# Substitutions in a nanobody against a DUF2958 protein

The target is a DUF2958 domain-containing protein from Bacteroidaceae. Its site spans strands, loops and a helix, mixing hydrophobic side chains with many acidic ones.

Target sequence: MIKISEELLAKFNANPLYSKDGQGTNAEVIAKFYVPFSEACWLITEASQEGDDWLMFGYCHIFEWEFGYVSLSEIMELNIKGITAQIDNTLPRGCTIKDCLKKIPFAEH

Starting nanobody sequence: QLQLVESGGGLVQAGGSMRLSCAASRNISRFTVGWHRQAPGKQRELVAKIYLGYPNYADSVKGRFTISRDNTKNTVYLQMNSLKVEDTAVYYCAATSLKELEGYWGQGTQVTVSS

All structures and binding effects described here are computed, not measured. Numbering is sequential along each chain. Each trial alters the parent sequence, the best nanobody so far.

## Trial 1: p.Tyr51Met and p.Glu100Tyr

In this variant, predicted recognition of the target is far poorer than in the parent sequence. Binder Tyr51, in CDR2, normally packs against target Leu55, Tyr69 and Val70 and hydrogen-bonds to Ser71 and Glu74, whereas binder Glu100 only grazes target Ile80. Losing the ring and hydroxyl may matter, but the variant has no reliable pose, and neither substitution is isolated.

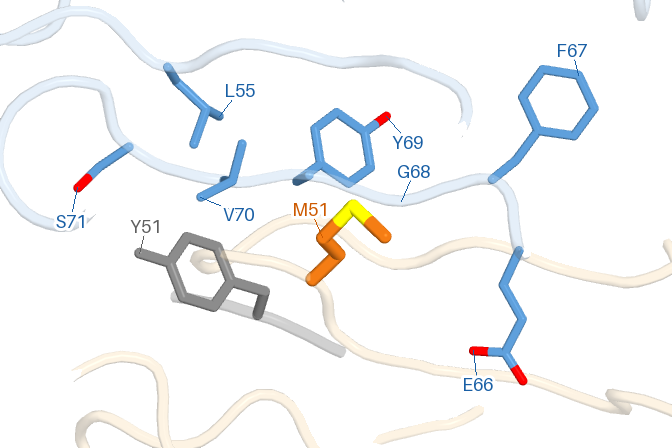
Substitution p.Tyr51Met is overlaid on the parent pose, with the old side chain gray, the new one orange, and target residues including Leu55, Tyr69 and Ser71 blue. The close-ups each come from a single predicted structure, whose polar contacts are dashed; the text follows the consensus of the predictions, so the two can differ.

## Trial 2: p.Glu100Phe and p.Leu101Asn

Modeling suggests that, upon these substitutions, the binder loses much of its affinity. Its CDR3 residue Leu101 ordinarily rests against target Val35, Ala40, Trp42, Leu78 and Ile80. Polar asparagine probably suits this hydrophobic patch poorly, although Phe100 may contribute and the variant cannot be placed confidently.

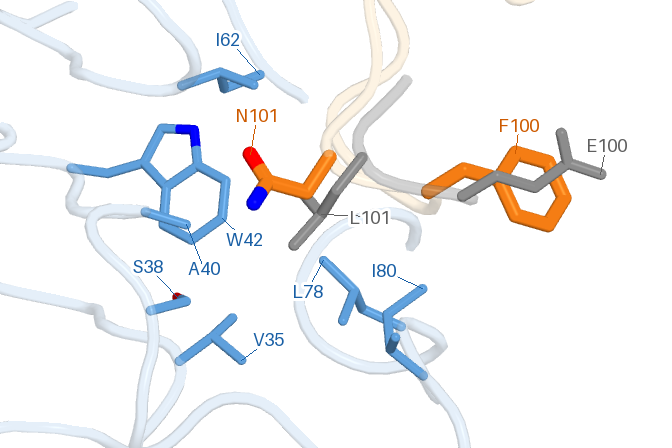
Substitutions p.Glu100Phe and p.Leu101Asn are overlaid on the parent pose near target Val35, Trp42 and Ile80.

## Trial 3: p.Tyr51Arg

With p.Tyr51Arg introduced, predicted affinity falls sharply. No dependable pose emerges, but this single substitution suggests that a flexible, charged chain cannot reproduce tyrosine's packing, even beside acidic target Glu74.

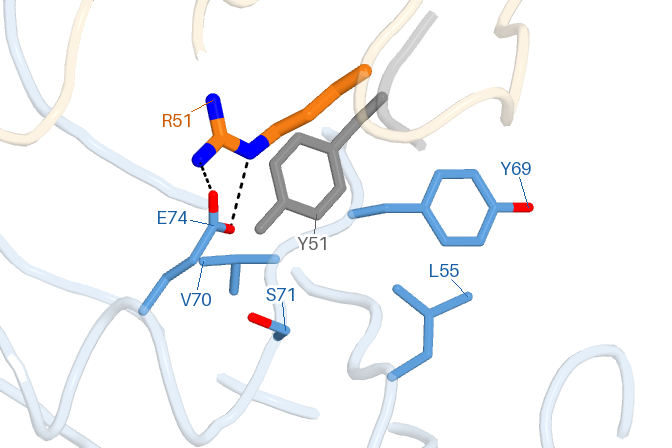
Substitution p.Tyr51Arg appears with target Leu55, Tyr69 and Glu74.

## Trial 4: p.Glu100Tyr and p.Gly103Phe

In this variant, modeled recognition is far poorer than in the parent sequence. Binder Glu100 and Gly103 originally just brush target Ile80 and Phe63, respectively. Added bulk or lost glycine flexibility might distort CDR3, but the variant's placement is too uncertain to tell.

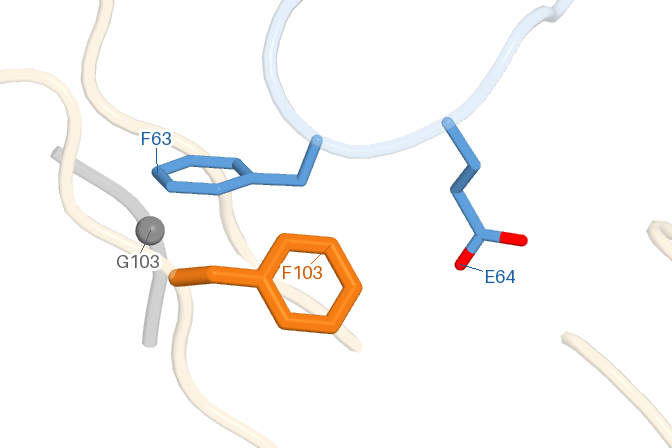
Substitution p.Gly103Phe appears with target Phe63 and Glu64.

## Trial 5: p.Leu98Val and p.Glu100Thr

Modeling suggests that, upon these substitutions, the binder gains greatly in affinity. Val98 keeps leucine's packing against target Trp42, Val70 and Glu74 and exchanges Ile62 for Ile75. Binder Thr100, like glutamate, scarcely reaches target Ile80. Compact valine may fit better, and removing a negative charge may help at an acidic site. Both substitutions enter the parent sequence, their contributions unresolved.

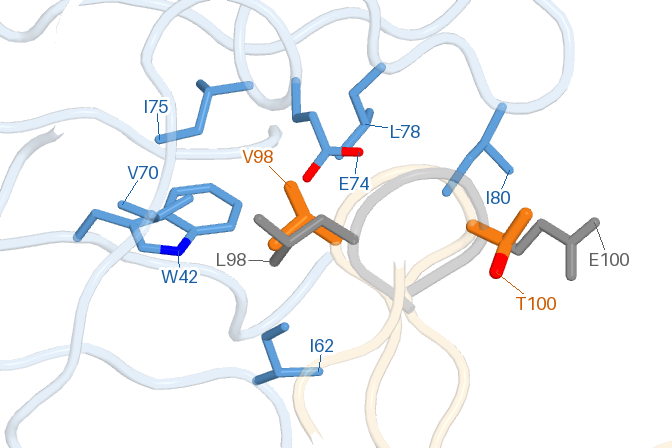
Substitutions p.Leu98Val and p.Glu100Thr appear with target Trp42, Ile75 and Ile80.

## Trial 6: p.Arg30Gly

With p.Arg30Gly introduced, computed affinity holds roughly steady. The CDR1 salt bridge to target Glu74 disappears, as does a hydrogen bond from binder Tyr51 to target Ser71. Neither seems essential here, and the parent sequence stands.

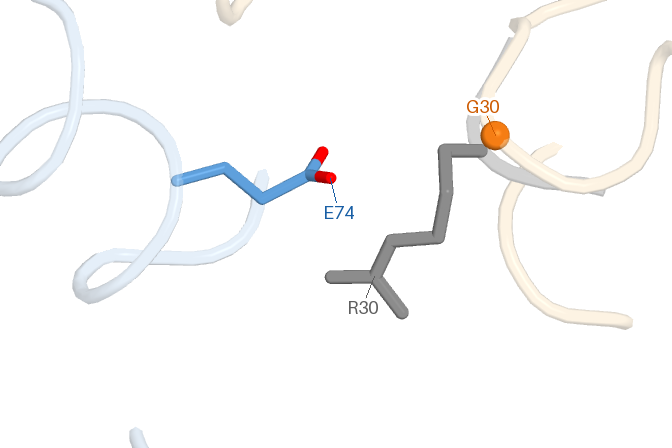
Substitution p.Arg30Gly appears with target Glu74.

## Trial 7: p.Lys99Pro

In the p.Lys99Pro variant, predicted recognition improves over the parent sequence. Lysine only skims target Glu77 through Ile80, whereas proline packs against Glu74 and Glu77 on the target helix. Its ring may also stiffen CDR3 in a useful shape. Pro99 is carried forward.

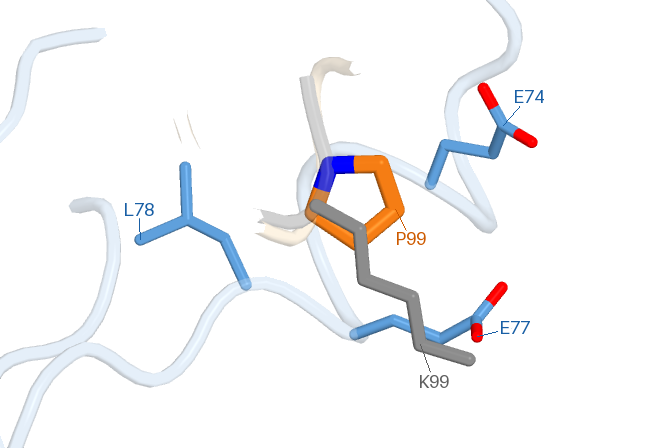
Substitution p.Lys99Pro appears with target Glu74, Glu77 and Leu78.

## Trial 8: p.Val98Asn

Modeling suggests a large loss of affinity upon p.Val98Asn. Valine lies against target Trp42, Val70, Glu74 and Ile75, while the variant has no trustworthy pose. Asparagine is similar in size, so the likely cost is burying an amide against a mostly nonpolar surface.

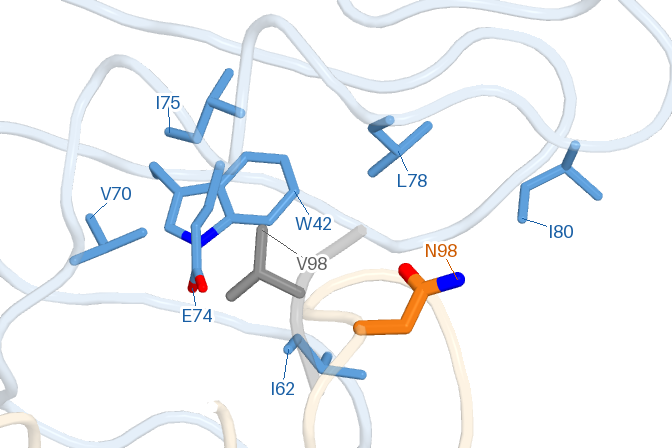
Substitution p.Val98Asn is overlaid on the parent pose near target Trp42, Val70 and Ile75.

## Trial 9: p.Leu101Val

With p.Leu101Val introduced, expected affinity falls steeply. Leucine reaches target Val35, Ala40, Trp42, Ile62 and Leu78. The variant's pose is uncertain, but hydrophobicity alone appears insufficient: valine is shorter and may leave this patch unfilled.

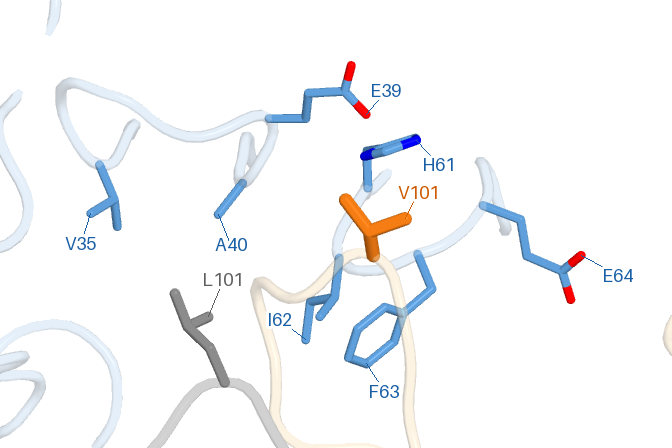
Substitution p.Leu101Val is overlaid on the parent pose near target Val35, Ala40 and Ile62.

## Trial 10: p.Leu52Arg and p.Asn56Tyr

In this variant, computed recognition improves over the parent sequence. Binder Leu52 has no steady contact, but arginine forms salt bridges with target Glu50 and Asp53 and a hydrogen bond with Ser71. Binder Tyr56 packs against target Phe57 and Phe67, which asparagine only grazes. Either gain could outweigh binder Tyr51's lost hydrogen bond to the target Ser71 backbone. Both substitutions are kept.

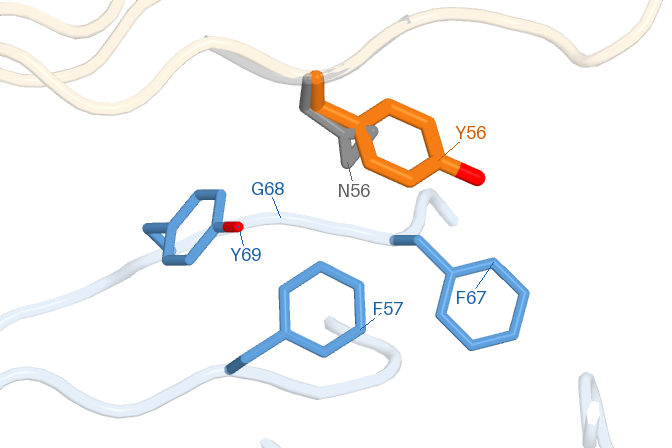
Substitution p.Asn56Tyr appears with target Phe57 and Phe67.

## Trial 11: p.Tyr51His and p.Val98Tyr

Modeling suggests that, upon these substitutions, the binder loses affinity. His51 retains target Glu74 but gives up tyrosine's other contacts. Binder Tyr98 hydrogen-bonds to target Trp42 and trades Ile75 for Ile62, while binder Arg52 replaces Arg30 in bridging to target Glu74. Reduced packing at position 51 or extra bulk at 98 could be responsible.

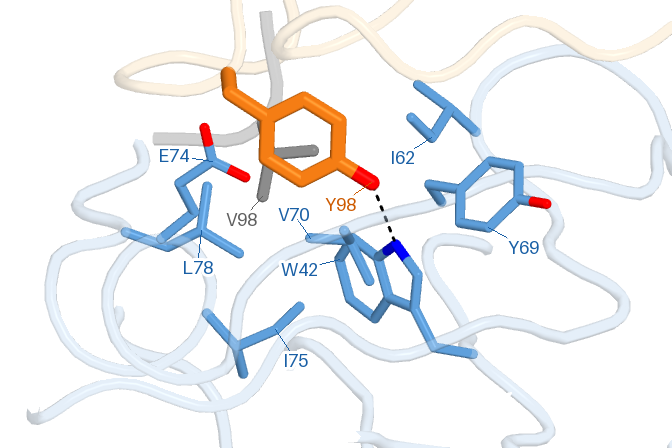
Substitution p.Val98Tyr appears with target Trp42, Ile62 and Glu74.

## Trial 12: p.Tyr54Arg and p.Val98Leu

With these substitutions introduced, predicted affinity falls greatly. Binder Arg54 preserves packing against target Leu55 and Tyr69, replaces a hydrogen bond to Glu50 with a salt bridge, and hydrogen-bonds to Tyr18. Binder Leu98 keeps valine's partners. These contacts do not explain the decline, though losses elsewhere suggest a disturbed fit: binder Tyr51 and Arg52 lose hydrogen bonds to target Ser71, and binder Leu101 loses target Val35.

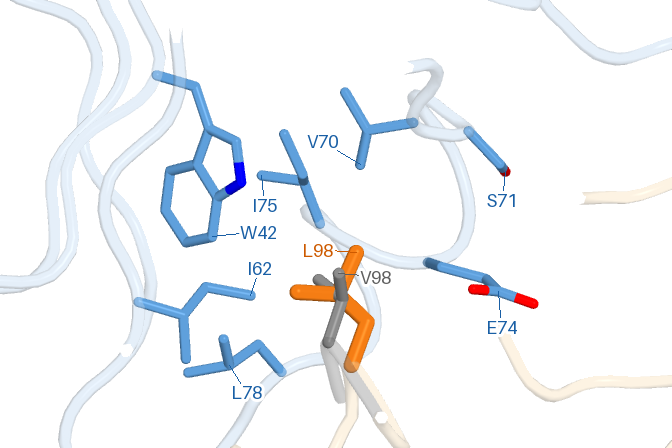
Substitution p.Val98Leu appears with target Trp42, Val70 and Ile75.

## Trial 13: p.Lys49Tyr and p.Glu102Phe

In this variant, modeled recognition is far poorer than in the parent sequence. Binder Lys49 normally forms a salt bridge with target Glu66 and a hydrogen bond with the Phe67 backbone, while binder Glu102 hardly meets target Phe63. Losing lysine is a plausible cause, but the substitutions are untested separately and yield no reliable pose.

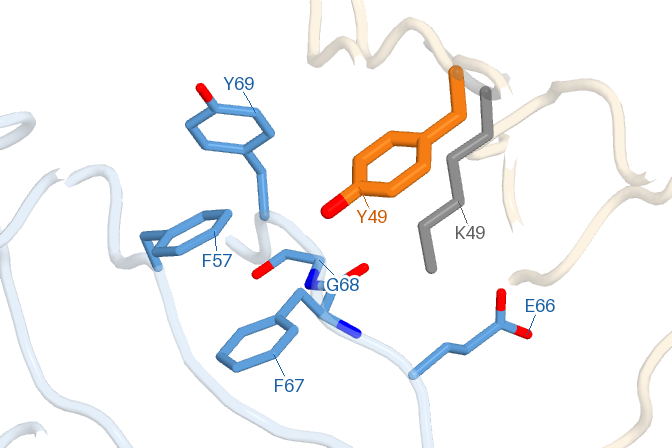
Substitution p.Lys49Tyr appears with target Glu66 and Phe67.

## Trial 14: p.Tyr51Arg

Modeling suggests that, upon p.Tyr51Arg in the current parent sequence, the binder loses affinity. Arginine bridges to target Glu74 and still contacts Tyr69, Val70 and Ser71, but loses Leu55. Binder Arg30 and Arg52 also lose salt bridges to target Glu74 and Asp53, respectively, so the new charge may compete with existing ones.

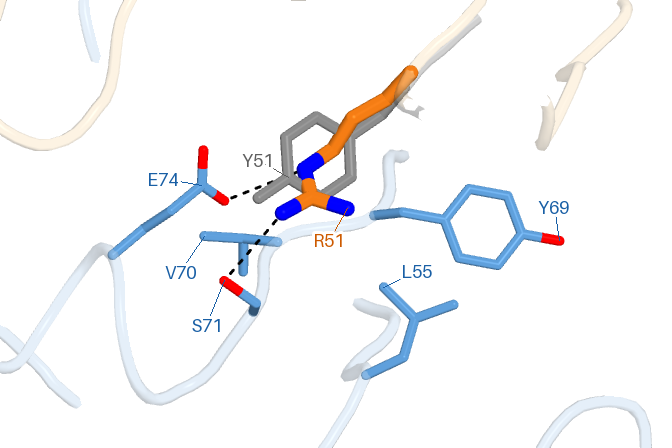
Substitution p.Tyr51Arg appears with target Leu55, Ser71 and Glu74.

## Trial 15: p.Arg30Lys and p.Thr100Arg

With these substitutions introduced, expected affinity stays about level. Binder Lys30 lacks arginine's salt bridges to target Glu74 and Glu77, and binder Arg100, like threonine, merely brushes target Ile80. Both positions appear tolerant, although opposing effects could cancel. Neither substitution is kept.

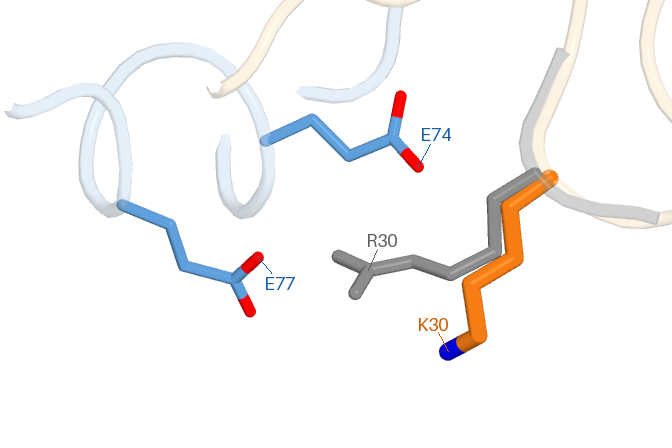
Substitution p.Arg30Lys appears with target Glu74 and Glu77.

## Trial 16: p.Thr32Val

In the p.Thr32Val variant, predicted recognition is poorer than in the parent sequence. Threonine only grazes target Tyr69, and valine makes no steady contact, so the effect is probably indirect. Despite some new polar contacts, binder Arg44, Arg52 and Thr96 lose interactions with target Glu64, Ser71 and Phe63, respectively.

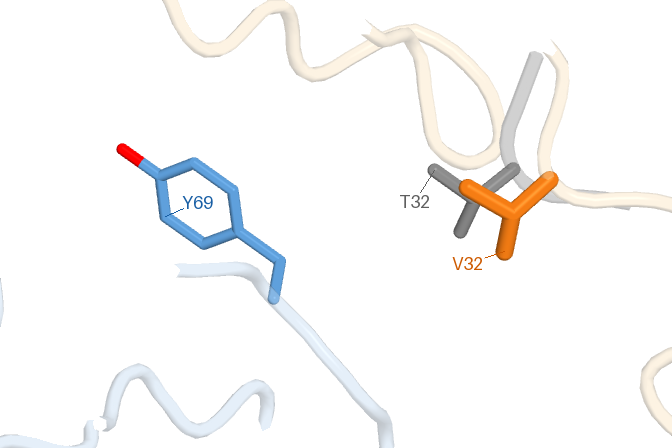
Substitution p.Thr32Val appears with target Tyr69.

## The resulting design

The best design carries p.Leu52Arg, p.Asn56Tyr, p.Leu98Val, p.Lys99Pro and p.Glu100Thr. It is predicted to bind far better than the start, with a confidently modeled interface.

Final sequence: QLQLVESGGGLVQAGGSMRLSCAASRNISRFTVGWHRQAPGKQRELVAKIYRGYPYYADSVKGRFTISRDNTKNTVYLQMNSLKVEDTAVYYCAATSVPTLEGYWGQGTQVTVSS

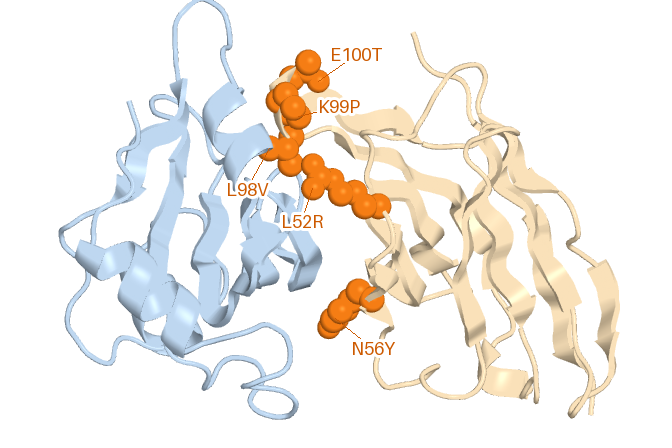
The final complex shows the target in pale blue, the binder in pale orange and the substituted side chains as orange spheres.

## What this target wants from a binder

The predictions favor closely fitted hydrophobic side chains around target Trp42: compact valine at binder position 98 and longer leucine at 101, with Pro99 against the helix. Along the target's strands, they favor binder Tyr51, which combines packing with hydrogen bonding. Tyrosines at binder positions 54 and 56 extend that packing, and positive side chains at 49 and 52 meet target carboxylates, although evidence for these four comes from paired substitutions.

In the binder, the predictions discourage asparagine at 98, a shorter or polar residue at 101, arginine at 51 and valine at 32. Positions 30 and 100 allow more freedom, though aromatics at 100 occur only in poorly performing pairs. Even on this acidic surface, a new salt bridge is not expected to make up for disturbed packing.